# Substitutions in a helical minibinder against a Chloroflexota AAA family ATPase

The binder covered a largely hydrophobic surface on its target, an AAA family ATPase from Chloroflexota. Methionine and valine side chains formed the middle of this surface, flanked by a loop bearing serine and tyrosine and by strand residues next to an arginine.

Target sequence: MPGAVEPSHPRIAIVGPCGAGKSTLAAGLSARHFNAHQIAQEHSYVPNMWQVVSKPDILIYLDASFESCNQRKRLDWNLKDHAEQIHRLRHAREYCEIYILTDGLTPDEILTHAVQALEGLI

Starting binder, 63 residues: GSPEEEFRRMLEAKFRKLYDEALKKIGELGITEAELRAIYQRMFDDEFAIHKNEYLEWVKADQ

This is the structural model for those sequences.
Amino acid sequence: MPGAVEPSHPRIAIVGPCGAGKSTLAAGLSARHFNAHQIAQEHSYVPNMWQVVSKPDILIYLDASFESCNQRKRLDWNLKDHAEQIHRLRHAREYCEIYILTDGLTPDEILTHAVQALEGLI
Amino acid sequence: GSPEEEFRRMLEAKFRKLYDEALKKIGELGITEAELRAIYQRMFDDEFAIHKNEYLEWVKADQ
């Protein structure tokens, strides 16, 4: 019987530039029963859009260099596009609780880092 | 209202503030006020399309 229920698991938002692995991490965390969703802050003109869309308890920032993003994407991605996304992410970068530079990491390594960091906060 | 209309109103309030700030600096931009309004309308439409479903998912998670 449901009684006085604790709030759901902490609300976890994931942001980062295109190619940083946000959707893969969100799926991996969800498979481990975390309440994790990505937010497209890299496409927003509002610096704190991640707070407007949700009020997450924990913000994970997945970072990736231009080179890593370009290797992961088969697009005409250029440095100016990447720099603009980084600019749109500036507020999230300042306020994130968990920062992961994904360059050189596999999706499983990124997930492992995220889980370890989350366990340290809970 | 619906959660979609709630998000629209919240986003409209944000963009009104952004537009007002940009308008104060319009002399530095070299464009007309009508051009500025058109730019901010396009930005709003893009923002709404991108983030509406994200907002709706968070609202469902809170029920």
């Amino acid at each position: 019987m449901p009684g006085a229920v604790e709030p759901s698991h902490p609300r976890i938002a994931i942001v980062g530039p295109c190619g940083a692995g946000k959707s893969t991490l969100a799926a991996g965390l969800s498979a481990r029963h975390f309440n994790a969703h990505q937010i497209a802050q890299e496409h927003s003109y509002v610096p704190n859009m991640w707070q407007v869309v949700s009020k997450p308890d924990i913000l994970i920032y997945l970072d990736a260099s231009f080179e890593s993003c370009n290797q992961r994407k088969r697009l005409d991605w250029n440095l100016k596009d990447h720099a603009e996304q980084i600019h749109r992410l500036r507020h999230a970068r300042e306020y994130c609780e968990i920062y992961i530079l994904t360059d050189g990491l596999t999706p499983d390594e990124i997930l492992t880092h995220a889980v370890q960091a989350l366990e340290g906060l809970i | 209202g619906s959660p979609e209309e709630e998000f629209r109103r919240m986003l409209e309030a944000k963009f009104r503030k952004l537009y007002d700030e940009a308008l104060k600096k319009i002399g530095e931009l070299g464009i007309t006020e009508a051009e500025l309004r058109a730019i901010y309308q396009r930005m709003f439409d893009d923002e709404f399309a991108i983030h509406k479903n994200e907002y709706l998912e968070w609202v469902k998670a809170d029920q």

All structures and changes in binding described here were computed, and none was measured.

The binder's first helix met target V46, N48 and M49. Its second helix ran from target Y45, past A40 and V53, to H37 and R11. Each mutant was compared with the baseline, the best design up to that point. Substitutions, always in the binder, came in pairs, so their separate effects could only be inferred.

## F7->L and E47->D

F7 in the first helix lay against target M49. E47 in the second also touched M49 and hydrogen-bonded to target S44 and the Y45 backbone. With both side chains made smaller, the modelled interaction weakened. The mutant could not be placed reliably on the target, leaving the cause unresolved.

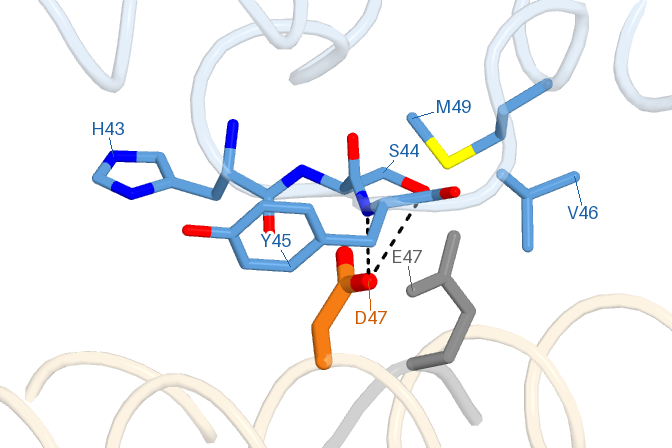
Binder E47->D is shown near target S44, Y45 and M49, with the old side chain gray, the new one orange and target residues blue. In every panel, a dashed line is a polar contact in that particular model; the text counts only contacts that most of the models share.

## M43->L and H51->L

Leucine replaced two second-helix residues: M43, which rested on target Y45, and H51, which sat among target A40, M49 and V53. The modelled interaction became weaker, and the new contacts were uncertain. A branched leucine may have fitted poorly in the space occupied by the flat histidine ring.

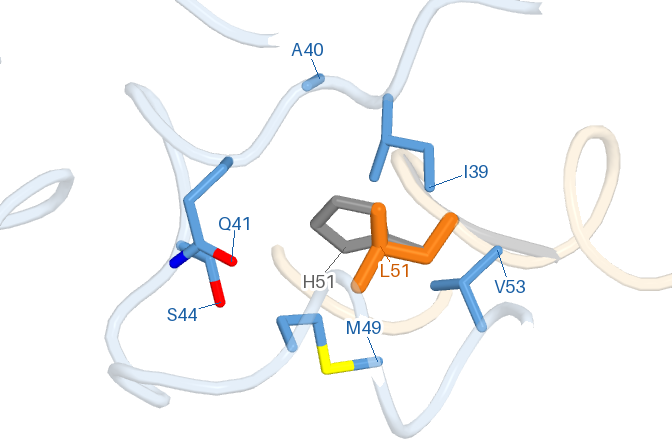
Binder H51->L is overlaid on the baseline pose beside target A40, M49 and V53.

## L11->E and I50->L

L11 in the first helix contacted target M49, while I50 in the second only grazed target A40 and H43. This pair made the modelled interaction far weaker. No dependable structure emerged, but placing a charged carboxylate against methionine would be expected to carry a desolvation cost.

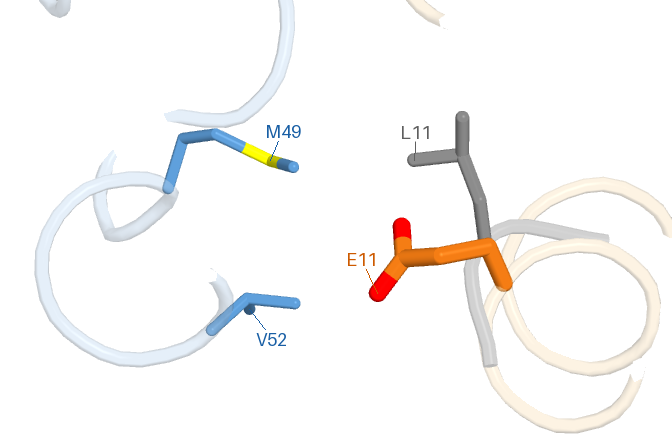
Binder L11->E is overlaid on the baseline pose near target M49 and V52.

## L18->V and Y55->F

Valine shortened L18, at the fringe of target Y45 and V46, and phenylalanine removed the hydroxyl of Y55, which leaned on target V53. A weaker modelled interaction resulted. The binding geometry was uncertain, so contacts could not explain the cost of these conservative substitutions.

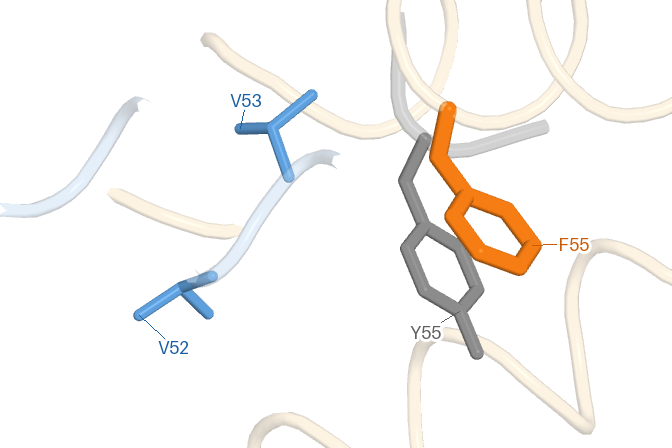
Binder Y55->F appears beside target V52 and V53.

## E47->S and E57->H

Serine replaced E47, the hydrogen-bond partner of target S44 and Y45, and histidine replaced E57, which skimmed target H37. The modelled interaction stayed about the same, and the starting design remained the baseline. S47 kept only a marginal contact with target Y45, whereas H57 settled against target H37. A gain at one site may have offset a loss at the other.

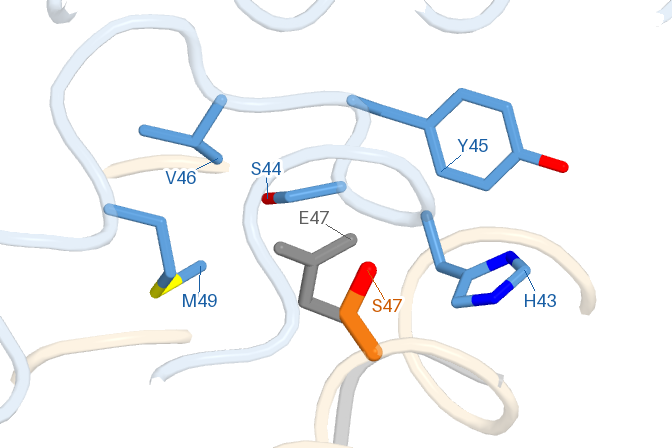
Binder E47->S appears with target S44, Y45 and M49.

## F15->L and E54->K

F15 in the first helix covered target V46. E54 in the second lay along target I39 and hydrogen-bonded to the A40 backbone. Substituting both weakened the modelled interaction and left the pose in doubt. Lysine cannot accept a hydrogen bond as glutamate does, and leucine offers less surface than phenylalanine, so either could have contributed.

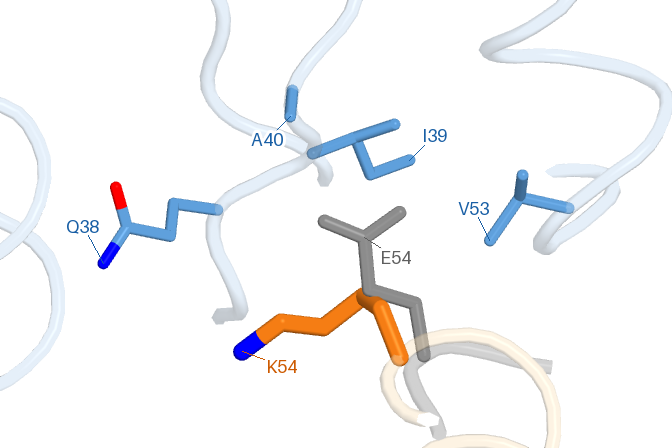
Binder E54->K is shown beside target I39 and A40.

## F7->Y and H51->W

Both substitutions enlarged rings that touched target M49, with H51 also meeting target A40 and V53. The modelled interaction lost strength. No trustworthy placement was obtained, although tryptophan may have been too bulky for this central site.

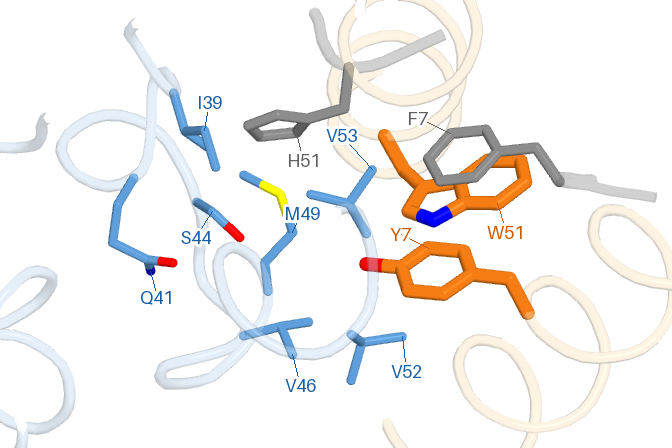
Binder H51->W and F7->Y appear with target S44, M49, V52 and V53.

## E47->W and E54->M

Hydrophobic residues replaced the glutamates that hydrogen-bonded to the target backbone, E47 at Y45 and E54 at A40. The modelled interaction was weaker, with no well-defined binding mode. Polar backbone groups on the target may have been covered without receiving a new partner.

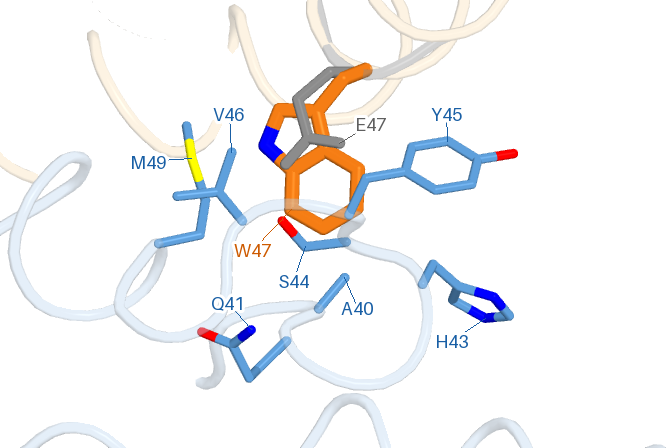
Binder E47->W is superimposed on the baseline pose near target H43, S44 and Y45.

## K14->G and E54->D

Glycine removed the first-helix side chain that hydrogen-bonded to target N48, and aspartate shortened the one reaching target I39 and A40. Together they weakened the modelled interaction. The contacts could not be assigned, but glycine tends to destabilize helices, and aspartate may have fallen short of the target backbone.

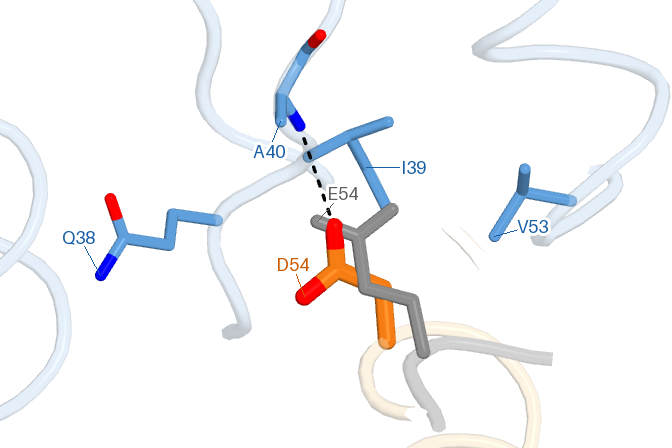
Binder E54->D is shown with target Q38, I39 and A40.

## E47->L and D62->E

Leucine replaced E47 beside target S44 and Y45, while glutamate lengthened D62, which formed a salt bridge with target R11. The modelled interaction came out weaker, and the pose was unreliable. Leucine's side chain cannot hydrogen-bond to the target loop, though altered salt-bridge geometry was also a possible cause.

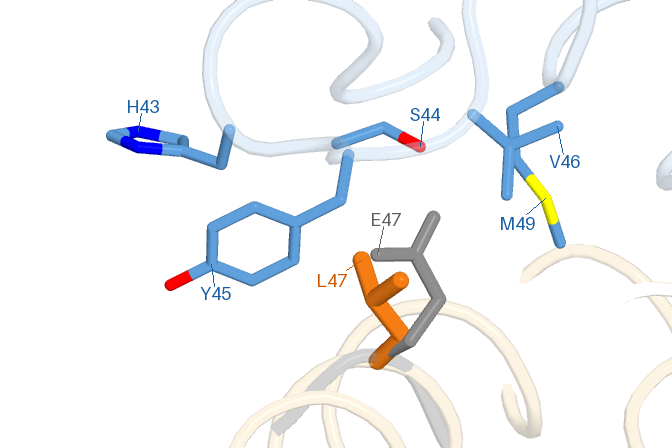
Binder E47->L is overlaid on the baseline pose beside target S44, Y45 and M49.

## E47->P and E57->I

Within the second helix, proline took the place of E47 at the target's S44 loop, and isoleucine that of E57 at the edge of target H37. The modelled interaction weakened sharply, without a credible complex. Proline lacks a backbone amide hydrogen and probably distorted the helix that carried most of the interface.

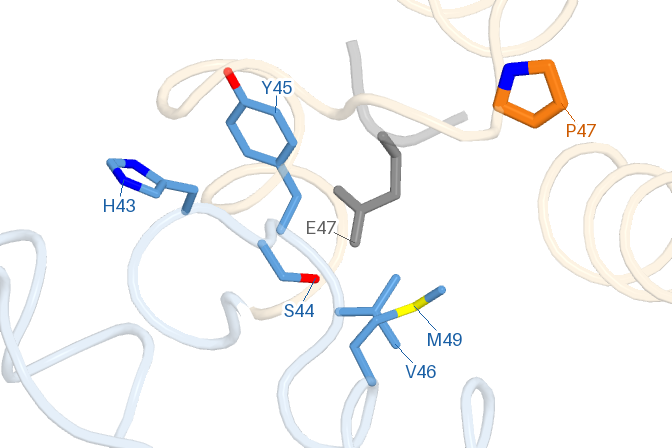
Binder E47->P is superimposed on the baseline pose near target S44, Y45 and V46.

## M10->R and E47->D

Arginine replaced first-helix M10, which only brushed target V52, and aspartate replaced E47 at target S44, Y45 and M49. The modelled interaction grew stronger, and this mutant became the baseline.

R10 hydrogen-bonded to the backbone of target V52. D47 kept the glutamate's hydrogen bonds and added packing against target Y45, while binder H51 gained contact with target S44. Arginine's long reach probably supplied a useful anchor, and the shorter acid may have fitted the loop more closely. Because E47->D had also appeared in a weaker mutant with F7->L, the accompanying substitution evidently mattered.

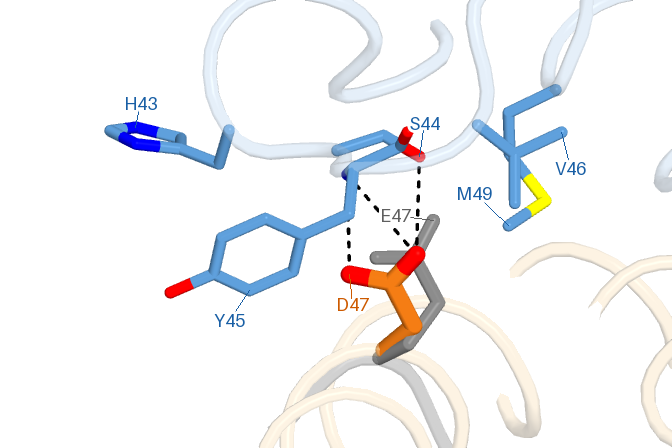
Binder E47->D appears beside target S44, Y45 and M49.

## E54->L and A61->L

Leucines replaced E54, which contacted target I39 and bonded to the A40 backbone, and A61, which lightly touched target N35 and H37. The modelled interaction was weaker than that of the new baseline. Both leucines made only glancing contacts, and the bond from position 54 disappeared. Binder H51 gained a bond to target A40 and binder F15 reached target Y45, but binder R10, D47 and W58 each lost an interaction, suggesting an unfavorable shift across the interface.

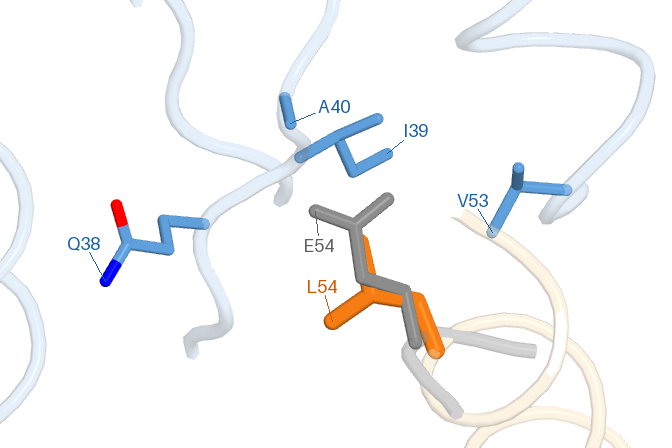
Binder E54->L is shown with target I39, A40 and V53.

## D47->W and W58->I

This mutant introduced tryptophan at D47, which bonded to target S44 and Y45, and removed it at W58, which spanned target R11, I12, H37 and S54. A much weaker modelled interaction followed, and the binder's position was unclear. Isoleucine probably could not cover the same broad patch, and the loop may not have accommodated a large ring.

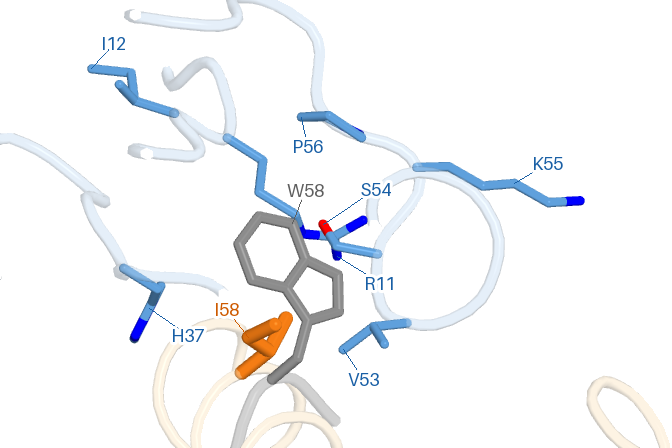
Binder W58->I appears among target R11, I12, H37 and S54.

## K14->H and D46->E

In the baseline, K14 lay against target V46 and V52, while second-helix D46 scarcely reached target Y45. The substitutions strengthened the modelled interaction, and both were carried forward. H14 retained the lysine's contacts, whereas E46 both packed against and hydrogen-bonded to target Y45. The extra methylene of glutamate offered a plausible explanation, although a contribution from histidine could not be excluded.

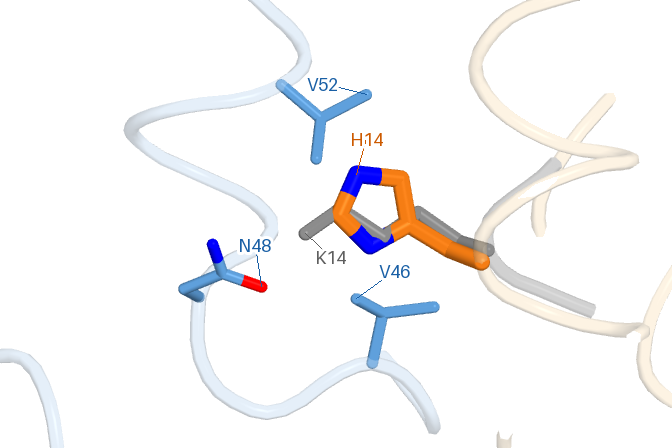
Binder K14->H is shown beside target V46, N48 and V52.

## H51->L and D62->S

Leucine replaced H51 amid target A40, S44, M49 and V53, and serine replaced D62, the charged partner of target R11. The modelled interaction became far weaker. No reliable structure was available, but serine cannot form a salt bridge, and losing the ring at position 51 may have added to the cost.

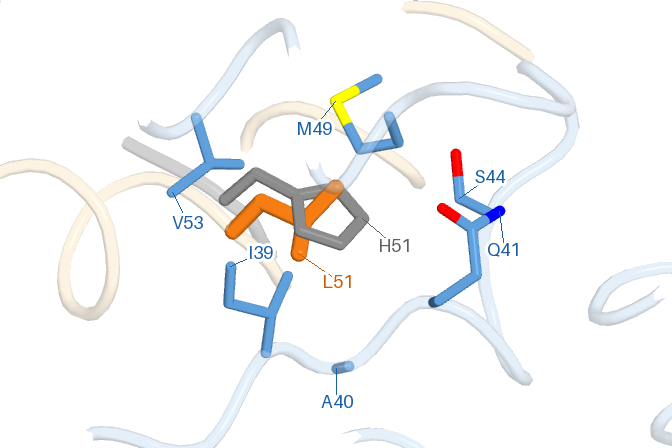
Binder H51->L is overlaid on the baseline pose among target A40, S44, M49 and V53.

## H14->A and H51->F

Alanine replaced H14, which touched target V46 and V52, and phenylalanine replaced H51, which touched target A40, S44, M49 and V53. The modelled interaction gained strength, making this mutant the baseline.

A14 kept contact only with target V46, while F51 preserved all of the histidine's neighbors. Binder W58 gained contact with target I39, and binder A61 with target H37. A nonpolar ring of moderate size probably suited the mostly hydrophobic center, though the smaller residue at position 14 may also have helped the helices settle.

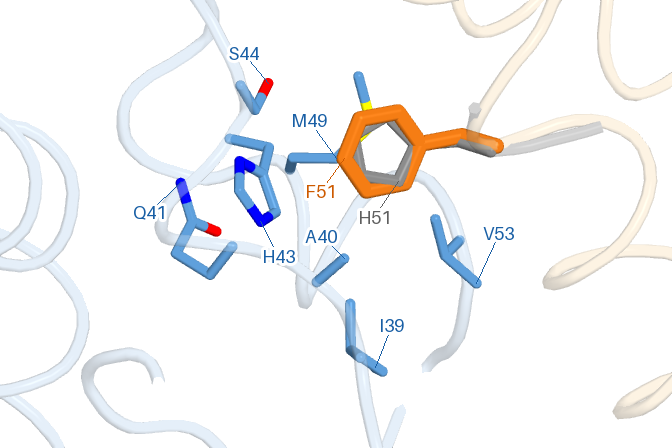
Binder H51->F appears among target A40, S44, M49 and V53.

## A14->Y and E54->L

Tyrosine enlarged A14 beside target V46, and leucine replaced E54 at target I39 and A40. The modelled interaction weakened greatly, and neither substitution was kept. Y14 added contacts with target N48 and V52, including a hydrogen bond to N48. L54 touched target I39 and V53 but lacked the bond to A40, and binder L11, L18 and W58 lost contact with target M49, V46 and I12, respectively. The tyrosine may have displaced the first helix while the second lost a polar anchor.

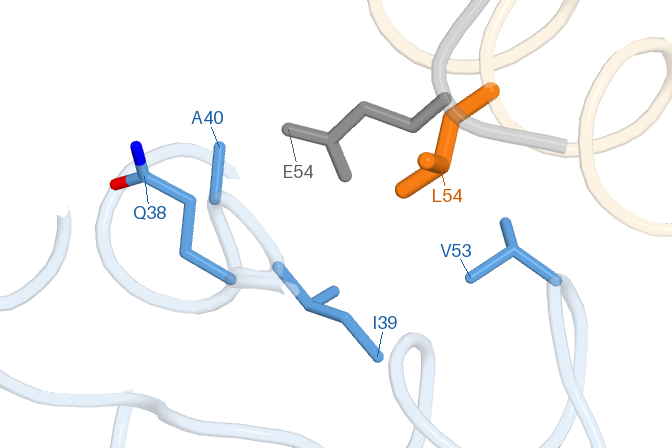
Binder E54->L is shown near target I39, A40 and V53.

## The design with M10->R, K14->A, D46->E, E47->D and H51->F

The best design overall carried these five substitutions, and its modelled interaction was far stronger than that of the starting binder. Its interface was predicted with confidence.

Final binder: GSPEEEFRRRLEAAFRKLYDEALKKIGELGITEAELRAIYQRMFDEDFAIFKNEYLEWVKADQ

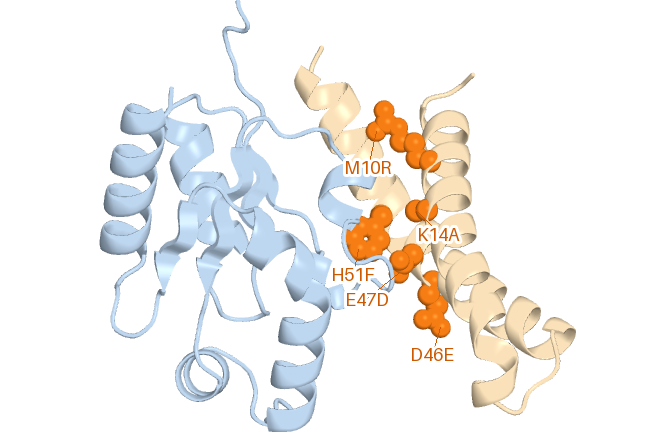
The whole final complex shows the target in pale blue and the binder in pale orange, with side chains that differ from the start as orange spheres.

## What the predictions favored

The predictions favored a hydrophobic center with polar anchors around it. Binder F51 supplied a medium-sized nonpolar ring against target A40, M49 and V53, and binder W58 a broad aromatic face over the strands. Binder L11, A14, F15 and L18 covered target M49 and V46, while binder M43 and Y55 met target Y45 and V53, respectively.

The favored anchors were binder R10 for the target V52 backbone, E46 for target Y45, D47 for target S44 and the Y45 backbone, E54 for the target A40 backbone, and D62 for target R11. Length appeared to matter as well as charge, and every mutant that replaced E54 had weaker predicted binding.

Within the limits of paired substitutions, the predictions argued against a charge at binder position 11, glycine or proline within the helices, hydrophobic residues at 47 or 54, leucine or tryptophan at 51, and loss of the large ring at 58.